The starting design is a nanobody against the protein component of bacterial ribonuclease P. Its CDR2 and nearby framework lie along a target helix, while CDR3 reaches over the end of that helix to the neighbouring strands. All structures and binding outcomes here come from prediction rather than experiment.

Target sequence: MLPKLHRLHQDQEIKSLTRAGQTFFLPQFIFKYQKNQEKISKFAFVVSTKVDKRAVARNLLKRRMRAVVKDLLPNLATGFSVLIIAKKQALELDFQAITKQFIFAFTKSKLYVNRPK

Starting nanobody: QVQLQESGGGLVQPGGSLRLSCAASGYTDEFFSDNWVRQAPGEGREWVSGIILIIDRTYYADSVKGRFTIARDNVKNTLYLLMDSLKSDDTAVYYCARRNILTNGGREYDYWGQGTQVTVSS

Co-folded model of the target and the binder:
């Protein structure tokens, strides 16, 4: 489960992100991101009803996305706020496929950092 | 292309109410934000309220919180602004404006309506 510290939920920060943030496109996801005023990165996840009408299916996909970001946290840059929007094609991805796509997106957005343990 | 048309403005006494409508025609997308922006005589444009469609969240300027309500009818592709407890300071031309949230950084609105006049006077 993604720790509360890394959850993006403040209305004004989400509004700012949608107005001013950078966008990266994948076939299955859209990433919006910007530098924040904090030392820690925060994440929000959106799965609209256009992806699937069933709440159970949408919540399951959100849970997978959160779990992937949690696993990637040690390799992600700090101080960014990120909104990840699922597209319909994301429903067909398992955990490993989502991880691969997220690593690619974070790398291309310069948010993926190789840190030795 | 998108066309936006406001209606519902008029003259109202202080404390009164109005409902503005903005009918949209043409292309629509869940990646738009829909907004109300106003301009008083001799003043710059002031953002009033907005909704971000994909996340279904509404936002208000501090000057209108608790008095104004933004709403959207997705079937009719129409944006509303319910204005209660109107003050003389609310006198302005009110525009609906639409912005694509997927564009990078600080962009102005992509589409604007023609505006509707709201006048609050004794």
């Amino acid at each position: 489960m993604l720790p509360k510290l890394h959850r993006l939920h403040q209305d004004q920060e989400i509004k700012s992100l949608t107005r001013a943030g950078q966008t990266f496109f994948l076939p299955q996801f859209i990433f919006k991101y910007q530098k924040n005023q904090e030392k820690i990165s925060k994440f929000a996840f959106v799965v609209s009803t256009k992806v699937d009408k069933r709440a159970v299916a949408r919540n399951l996909l959100k849970r997978r996305m959160r779990a992937v970001v949690k696993d990637l946290l040690p390799n992600l840059a700090t101080g960014f706020s990120v909104l990840i929007i699922a597209k319909k094609q994301a429903l067909e991805l398992d955990f490993q496929a989502i991880t691969k796509q997220f690593i690619f997106a974070f790398t291309k957005s310069k948010l993926y950092v190789n840190r030795p343990k | 292309q998108v066309q936006l048309q406001e209606s519902g403005g008029g003259l109202v006494q202080p404390g009164g109410s109005l409902r503005l409508s903005c009918a949209a025609s043409g292309y629509t997308d869940e990646f738009f934000s829909d907004n109300w922006v106003r301009q008083a005589p001799g003043e710059g444009r002031e953002w009033v309220s907005g909704i971000i469609l994909i996340i279904d969240r509404t936002y208000y300027a501090d000057s209108v919180k608790g008095r104004f309500t933004i709403a959207r009818d997705n079937v009719k592709n129409t944006l509303y602004l319910l204005m209660d407890s109107l003050k003389s300071d609310d006198t302005a031309v009110y525009y609906c404006a639409r912005r694509n949230i997927l564009t990078n950084g600080g962009r102005e609105y992509d589409y604007w309506g023609q505006g509707t006049q709201v006048t609050v006077s004794s």

Numbering is sequential along each chain, not by an antibody scheme. On the helix, binder Trp47, Ile52, Arg57 and Tyr59 cover target Asp11, Lys15 and Thr18, while binder Arg99 and Tyr109 meet target Arg19. CDR3 residues 101 to 104 hydrogen-bond to target Thr23 and Lys32, largely through their backbone. Binder Phe31 and Leu102 share a hydrophobic patch formed by target Phe25, Ile30 and Ile85. Each mutant is made from, and compared with, the best design so far, called the reference.

The first mutant is Glu30Asn/Ile52Tyr. In the starting design, Glu30 hydrogen-bonds to target Ser48 and Ile52 rests against target Thr18. The mutant is a poorer predicted binder. Asn30 finds no steady partner, while Tyr52 spreads over target Lys15, Thr18 and Arg19. CDR2 gains other contacts, but hydrogen bonds to the target backbone at His9 and Thr18 disappear. The larger ring may shift the binder's seating, though neither substitution is tested alone.

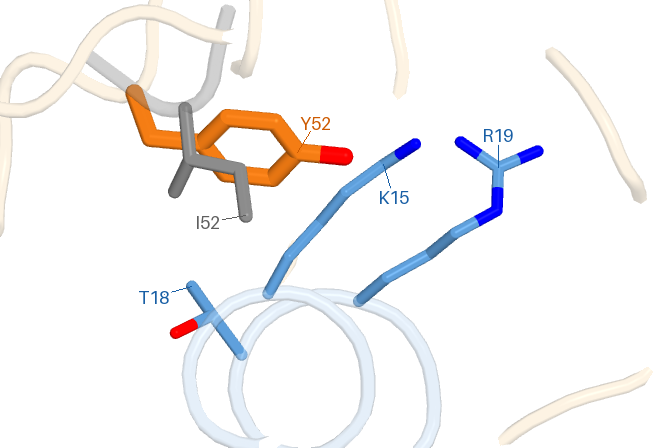
Ile52Tyr beside target Lys15, Thr18 and Arg19, with the old side chain gray, the new one orange and target residues blue. The close-ups each come from a single predicted structure, whose polar contacts are dashed; some don't hold up in repeat predictions, and the text doesn't count them.

Tyr59Lys replaces a CDR2 ring that lies against target Asp11 and Lys15. This mutant is predicted to bind far more weakly, and it cannot be placed reliably on the target. Lysine could in principle pair with the aspartate, but that apparently does not make up for the lost aromatic surface.

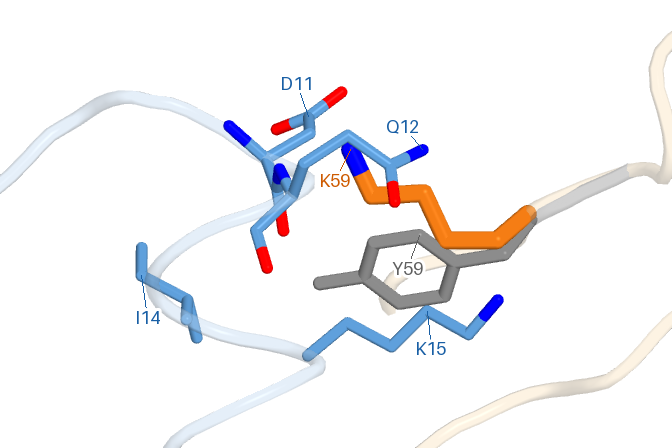
Tyr59Lys laid onto the reference pose, with target Asp11, Gln12, Ile14 and Lys15.

Arg99Tyr changes a CDR3 residue that leans on target Arg19 and hydrogen-bonds to the backbone of target Thr18 and Arg19. The modelled interaction gets stronger, and this mutant becomes the reference. Tyr99 hydrogen-bonds to target Thr18 and still touches Arg19, which gains contacts from binder Arg107 and Tyr109. A neutral ring probably suits this positively charged spot better than another arginine does.

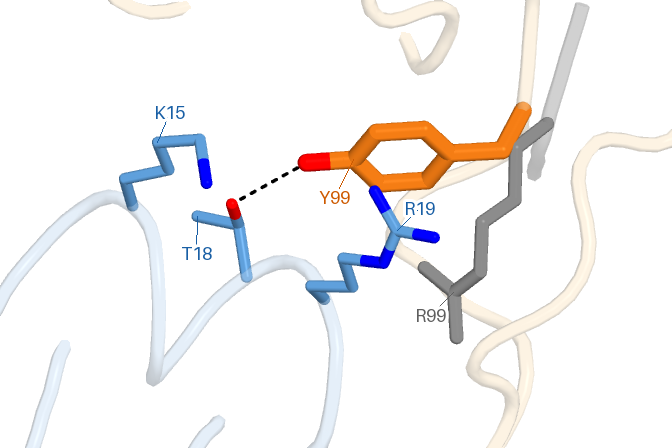
Arg99Tyr with target Lys15, Thr18 and Arg19.

Ile55Leu/Thr103Arg/Glu108Gly alters residues that only graze the target: Ile55 near target Ile14, Thr18, Val46 and Leu83, Thr103 near target Lys32, and Glu108 near target Arg19. The mutant is predicted to bind more tightly, and all three substitutions are carried forward. Leu55 settles against target Val46. Arg103 hydrogen-bonds to the backbone of target Arg19, despite their like charges, and its own backbone bonds to target Thr23 and Lys32. Binder Gly105 also gains a main-chain bond with target Gly21. A better-anchored CDR3 is a plausible cause, but this mutant alone cannot divide the credit.

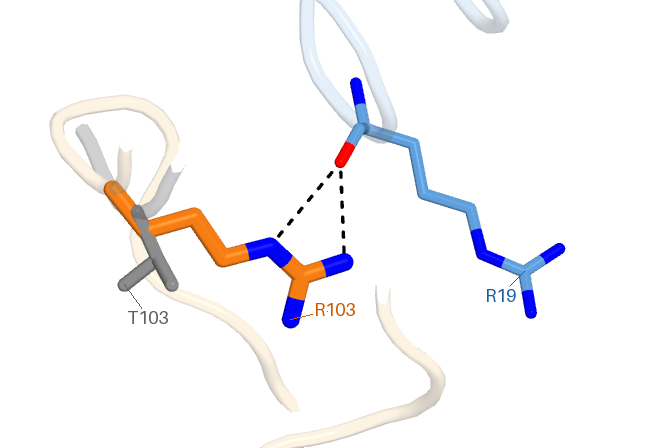
Thr103Arg with target Arg19.

In Ile54Val/Leu102Tyr, the original Ile54 touches target Val46 and Ser48, while Leu102 sits on target Phe25 and Ile30 with its backbone bonded to Thr23. Predicted binding is much worse. Tyr102 keeps the leucine's partners, but Val54 moves to target Ile85, which binder Phe31 no longer reaches. Either substitution could be disturbing the fit on the hydrophobic patch.

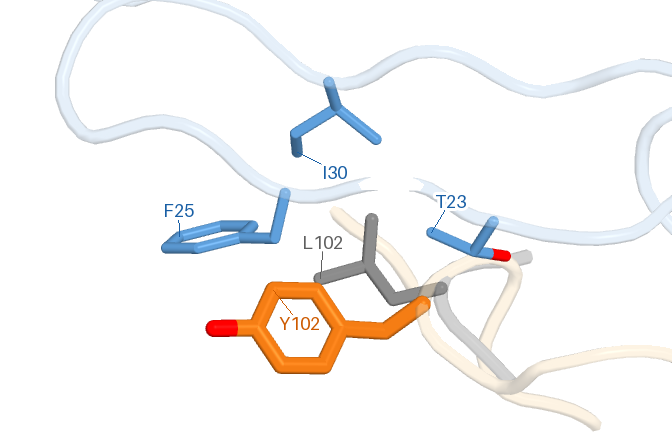
Leu102Tyr with target Thr23, Phe25 and Ile30.

Tyr59Lys/Gly105Gln replaces the ring over target Asp11 and the glycine bonded to target Gly21. The modelled interaction gets weaker. This time there is a pose, with Lys59 against target Asp11, Ile14 and Lys15, and Gln105 keeping the main-chain bond while touching target Gln22. These added contacts do not explain the decline, though the earlier Tyr59Lys mutant points to the missing ring.

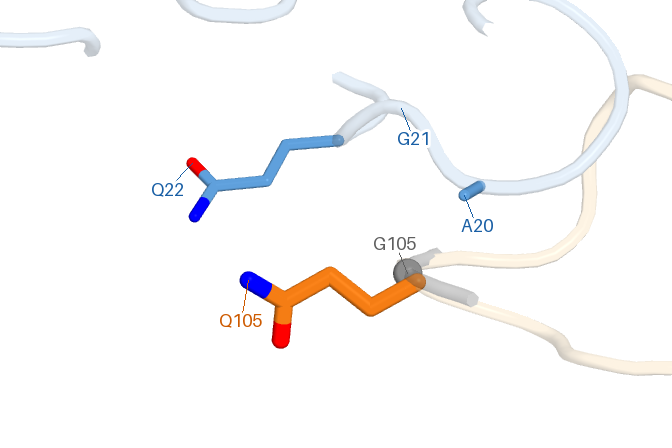
Gly105Gln with target Ala20, Gly21 and Gln22.

Tyr59Asn/Ile101Gln changes the same tyrosine along with Ile101, which covers target Thr18 and bonds through its backbone to target Lys32. The result is a far poorer predicted binder, with no dependable pose. Both substitutions trade packing surface for a polar amide, which may be the cost, but their effects cannot be separated.

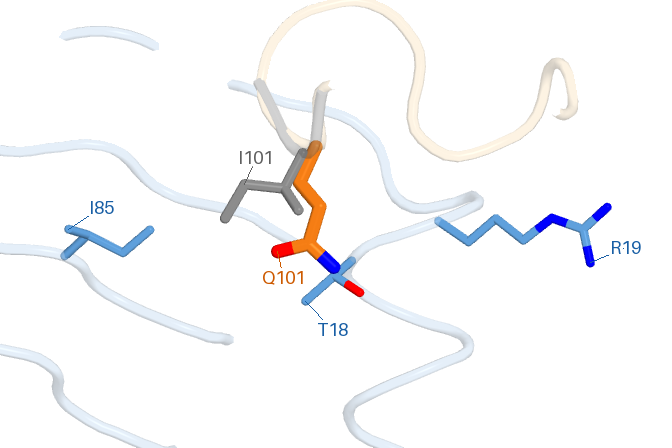
Ile101Gln laid onto the reference pose, with target Thr18, Arg19 and Ile85.

Next comes Ile52Val/Leu102Trp/Gly105Ser. In the reference, Ile52 meets target Thr18, Leu102 covers target Phe25 and Ile30, and Gly105 bonds to target Gly21. The mutant is predicted to bind much more weakly. Trp102 stays on the patch, but Val52 shifts to target Lys15, Ser105 has no lasting contact, and binder Arg103 and Asn104 let go of target Arg19 and Gln22, respectively. New hydrogen bonds to target Lys15 apparently cannot offset a loosened CDR3.

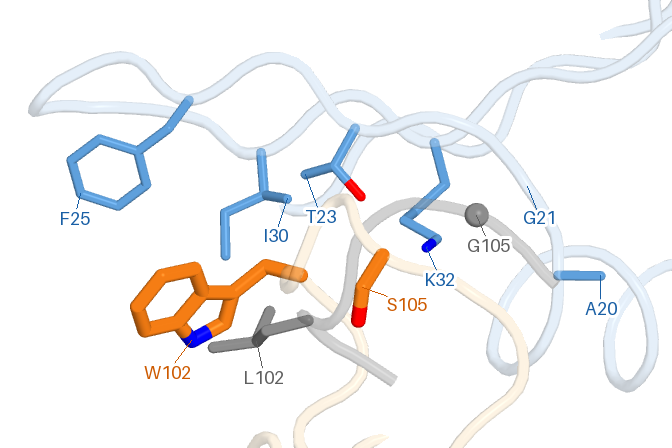
Leu102Trp and Gly105Ser with target Ala20, Gly21, Thr23, Phe25, Ile30 and Lys32.

Leu102Tyr now appears alone, again replacing the leucine on target Phe25 and Ile30. The modelled interaction gets far weaker. Tyr102 keeps those contacts and the backbone bond to target Thr23, yet binder Phe31 loses target Ile85 and binder Ile54 loses target Val46. Together with the tryptophan mutant, this suggests that a bulky aromatic here pushes neighbouring binder residues off the strands.

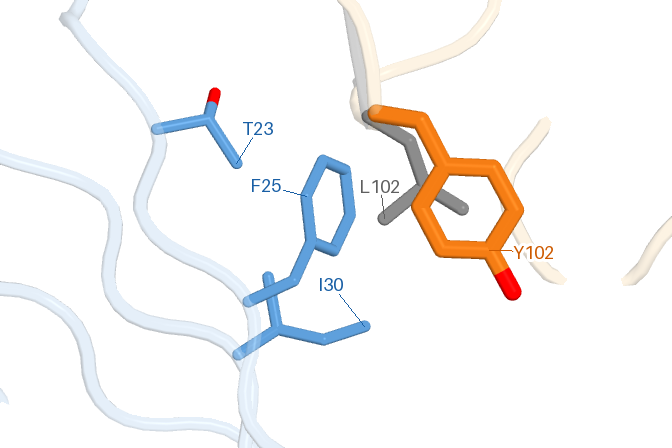
Leu102Tyr beside target Thr23, Phe25 and Ile30.

Leu53Glu puts a charge at a CDR2 position with no stable target contact. Predicted binding is about the same, and the reference stays. Glu53 also finds no steady partner, which probably explains the tolerance. Binder Phe31 loses target Ile85 here too, so that loss alone is unlikely to account for the earlier declines.

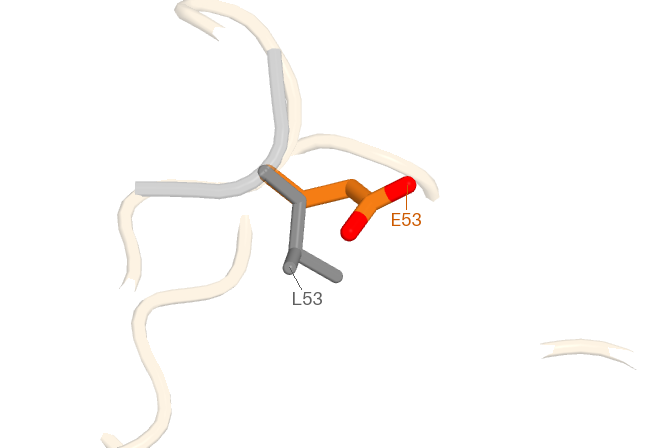
Leu53Glu, with no target residue near enough to draw.

Ser33Ala/Leu53Glu repeats that substitution and adds one at Ser33 in CDR1, which likewise lacks a steady target contact. This mutant is a better predicted binder and becomes the reference, with both substitutions. Neither new residue engages the target, though binder Leu55 now reaches target Leu83. Since Leu53Glu alone changes little, the gain seems to come from Ser33Ala, at least in this pairing, perhaps through the way the loops settle.

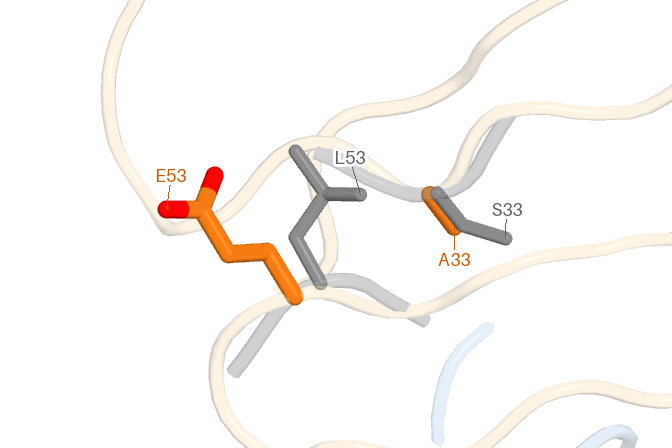
Ser33Ala and Leu53Glu, with no target residue near enough to draw.

Asn104Leu removes an amide that rests on target Gln22 and hydrogen-bonds to the backbone of target Thr23. The mutant is predicted to bind far worse. Leu104 turns to target Phe25, and binder residues 102, 103 and 105 lose backbone bonds to target Thr23, Lys32 and Gly21, respectively. Binder Arg107 picks up target Arg19 and Ala20. The asparagine probably holds the loop in register along the strand, a job that a nonpolar side chain cannot do by hydrogen bonding.

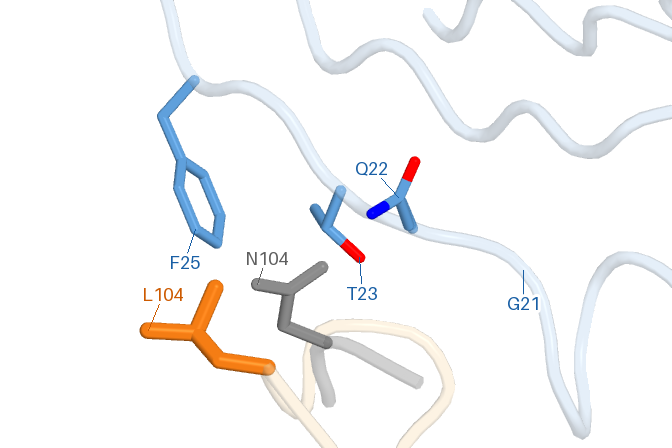
Asn104Leu with target Gly21, Gln22, Thr23 and Phe25.

Ile54Val shortens a side chain that now touches target Ser48. The modelled interaction is essentially unchanged, and the substitution is not kept. Val54 only brushes target Val46, Ser48 and Ile85, while binder Glu53 gains a salt bridge to target Lys50 and binder Tyr59 reaches target Lys15. This tolerance supports Leu102Tyr as the main liability in the earlier Ile54Val/Leu102Tyr mutant.

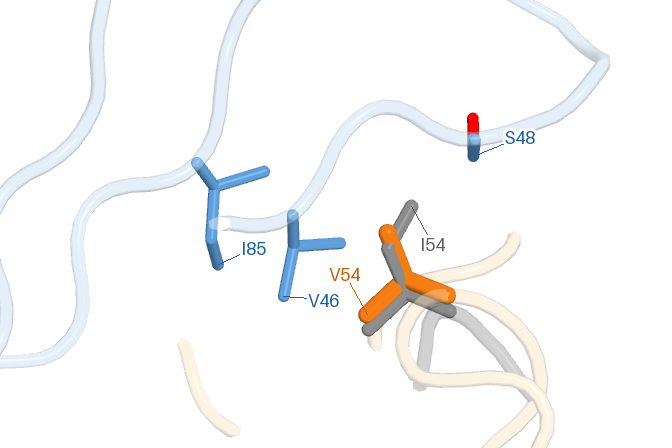
Ile54Val with target Val46, Ser48 and Ile85.

Arg57Ile replaces the arginine that forms a salt bridge with target Asp11. The mutant is predicted to bind about as well as the reference, which is retained. Ile57 lies against target Asp11 and Ile14, and binder Tyr59 gains a hydrogen bond to the target's Asp11 backbone and contact with its Lys15. These appear to compensate for the lost charge pair.

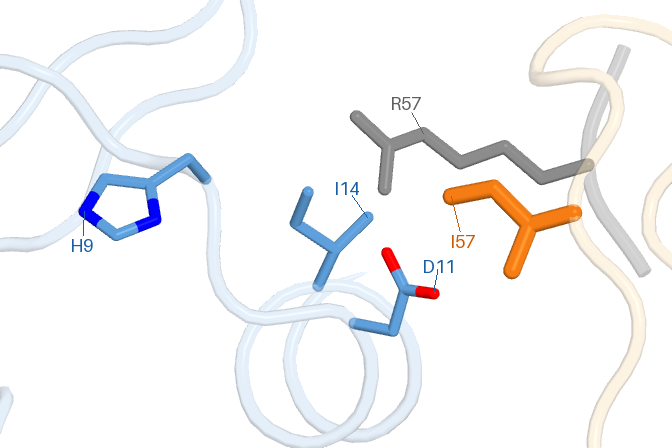
Arg57Ile with target His9, Asp11 and Ile14.

Arg103Ser/Asn104Thr/Gly108Glu falls entirely in CDR3, where Arg103 bonds to target Arg19, Thr23 and Lys32, Asn104 engages target Gln22 and Thr23, and the Gly108 backbone bonds to target Arg19. The mutant is predicted to bind more weakly. Glu108 preserves its backbone bond, but Ser103 holds only target Lys32, and Thr104 only target Gln22. Thinner hydrogen bonding at positions 103 and 104 is the likely cause.

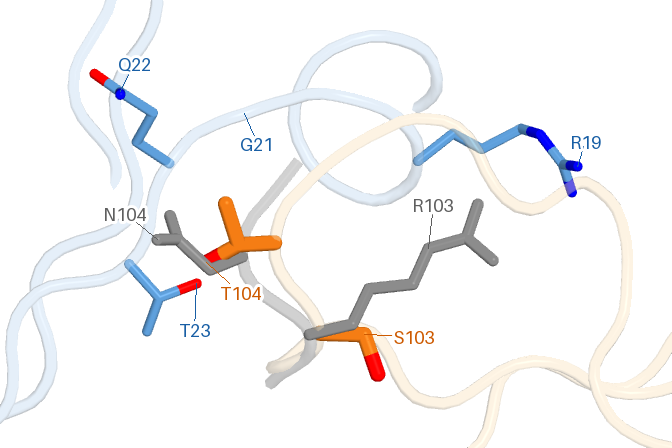
Arg103Ser and Asn104Thr with target Arg19, Gly21, Gln22 and Thr23.

Arg103Thr restores the starting residue in place of the arginine that links target Arg19, Thr23 and Lys32. It gives a much poorer predicted binder. Thr103 retains only the backbone bond to target Lys32, and binder Ile54 comes away from target Ser48. By tying the helix end to the strands, arginine seems to contribute more than its nearness to a like charge costs.

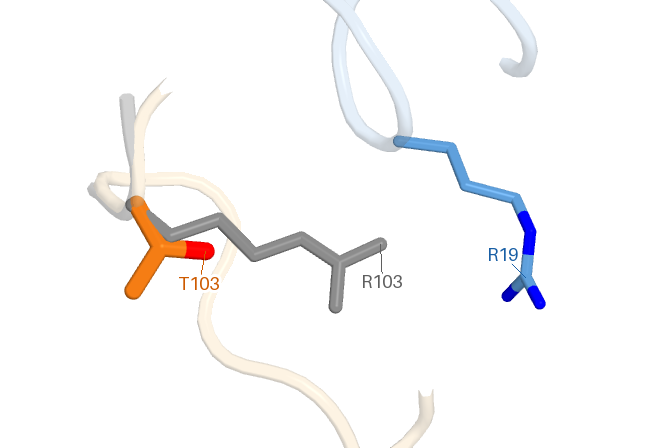
Arg103Thr with target Arg19.

Ile54Leu/Gly105Arg/Gly108Glu changes the isoleucine on target Ser48 and the glycines bonded to target Gly21 and Arg19. The modelled interaction weakens. Leu54 moves onto target Val46 and Ile85, Arg105 makes no persistent contact, and Glu108 only skims target Arg19. Binder Arg103 also loses its bonds to target Arg19 and Thr23. The glycines may permit a loop shape that larger residues disturb, although no substitution is isolated here.

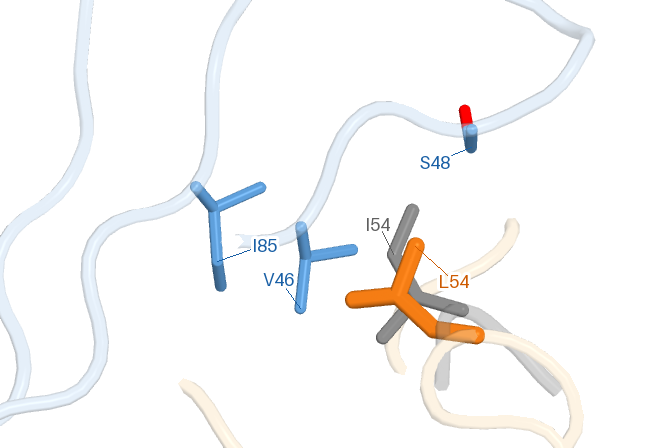
Ile54Leu with target Val46, Ser48 and Ile85.

Tyr59Lys is made on the current reference, where the ring still lies over target Asp11. The mutant is predicted to bind far worse and has no reliable placement. The gains made elsewhere apparently do not relieve the need for this ring.

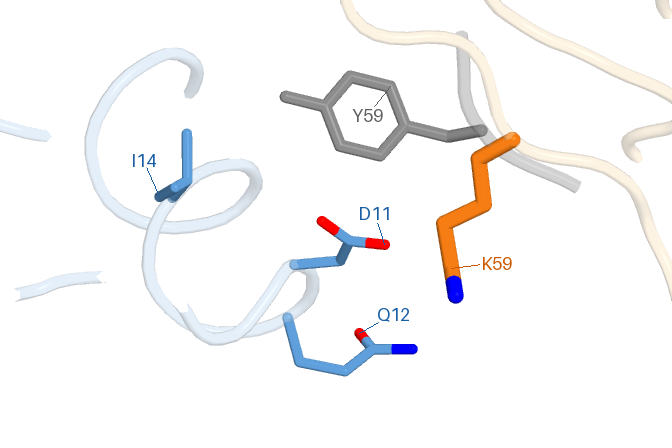
Tyr59Lys with target Asp11, Gln12 and Ile14.

Leu55Thr/Tyr59Gln/Tyr109Pro replaces the leucine on target Val46 and Leu83 and the tyrosines on target Asp11 and Arg19. Predicted binding is much weaker, and the pose is too uncertain to read contacts from. The result fits the other Tyr59 replacements, but lost hydrophobic packing at position 55 or a proline constraining CDR3 could also contribute.

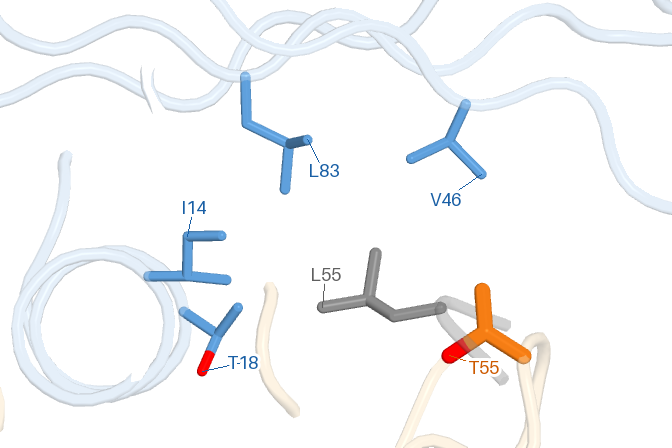
Leu55Thr laid onto the reference pose, with target Ile14, Thr18, Val46 and Leu83.

The best design overall is the reference carrying Ser33Ala/Leu53Glu/Ile55Leu/Arg99Tyr/Thr103Arg/Glu108Gly. It is a far better predicted binder than the starting nanobody, and its interface is modelled with confidence.

Final nanobody: QVQLQESGGGLVQPGGSLRLSCAASGYTDEFFADNWVRQAPGEGREWVSGIIEILDRTYYADSVKGRFTIARDNVKNTLYLLMDSLKSDDTAVYYCARYNILRNGGRGYDYWGQGTQVTVSS

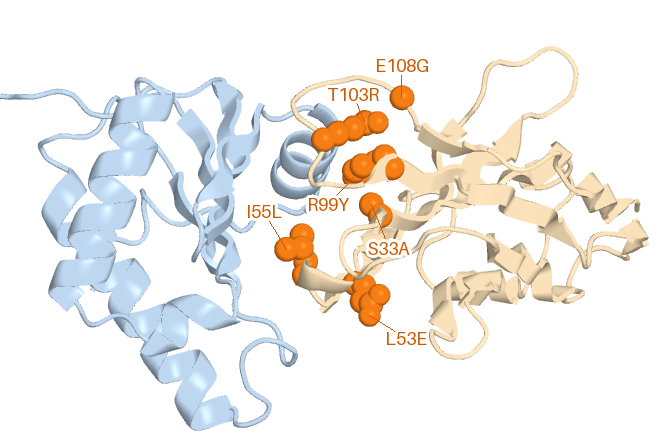
The whole final complex, with the target pale blue, the binder pale orange and side chains that differ from the start as orange spheres.

Against this target, the predictions favour a binder that covers the helix with uncharged packing surface and fastens CDR3 to the adjacent strands through hydrogen bonds. On the helix, they favour tyrosine at binder position 59, over target Asp11, and tyrosine rather than arginine at 99, beside target Thr18 and Arg19. In CDR3, they favour leucine at 102 on target Phe25 and Ile30, arginine at 103 reaching the backbone of target Arg19, and asparagine at 104 bonding to the backbone of target Thr23. Single substitutions support each of these choices.

Binder Ala33 appears to help indirectly. Binder Ile52, Leu55, Ile101, Gly105, Gly108 and Tyr109 also belong to the favoured design, though the evidence for them comes only from combined substitutions. There is more latitude at binder positions 53, 54 and 57, where glutamate, valine and isoleucine, respectively, leave predicted binding about level.

The predictions disfavour lysine, and probably amide side chains, at binder position 59, bulky aromatics at 102, short hydroxyl side chains at 103, and loss of the amide at 104. They also favour judging a substitution by the whole interface, since a new side chain can keep all of its own contacts while its neighbours lose theirs.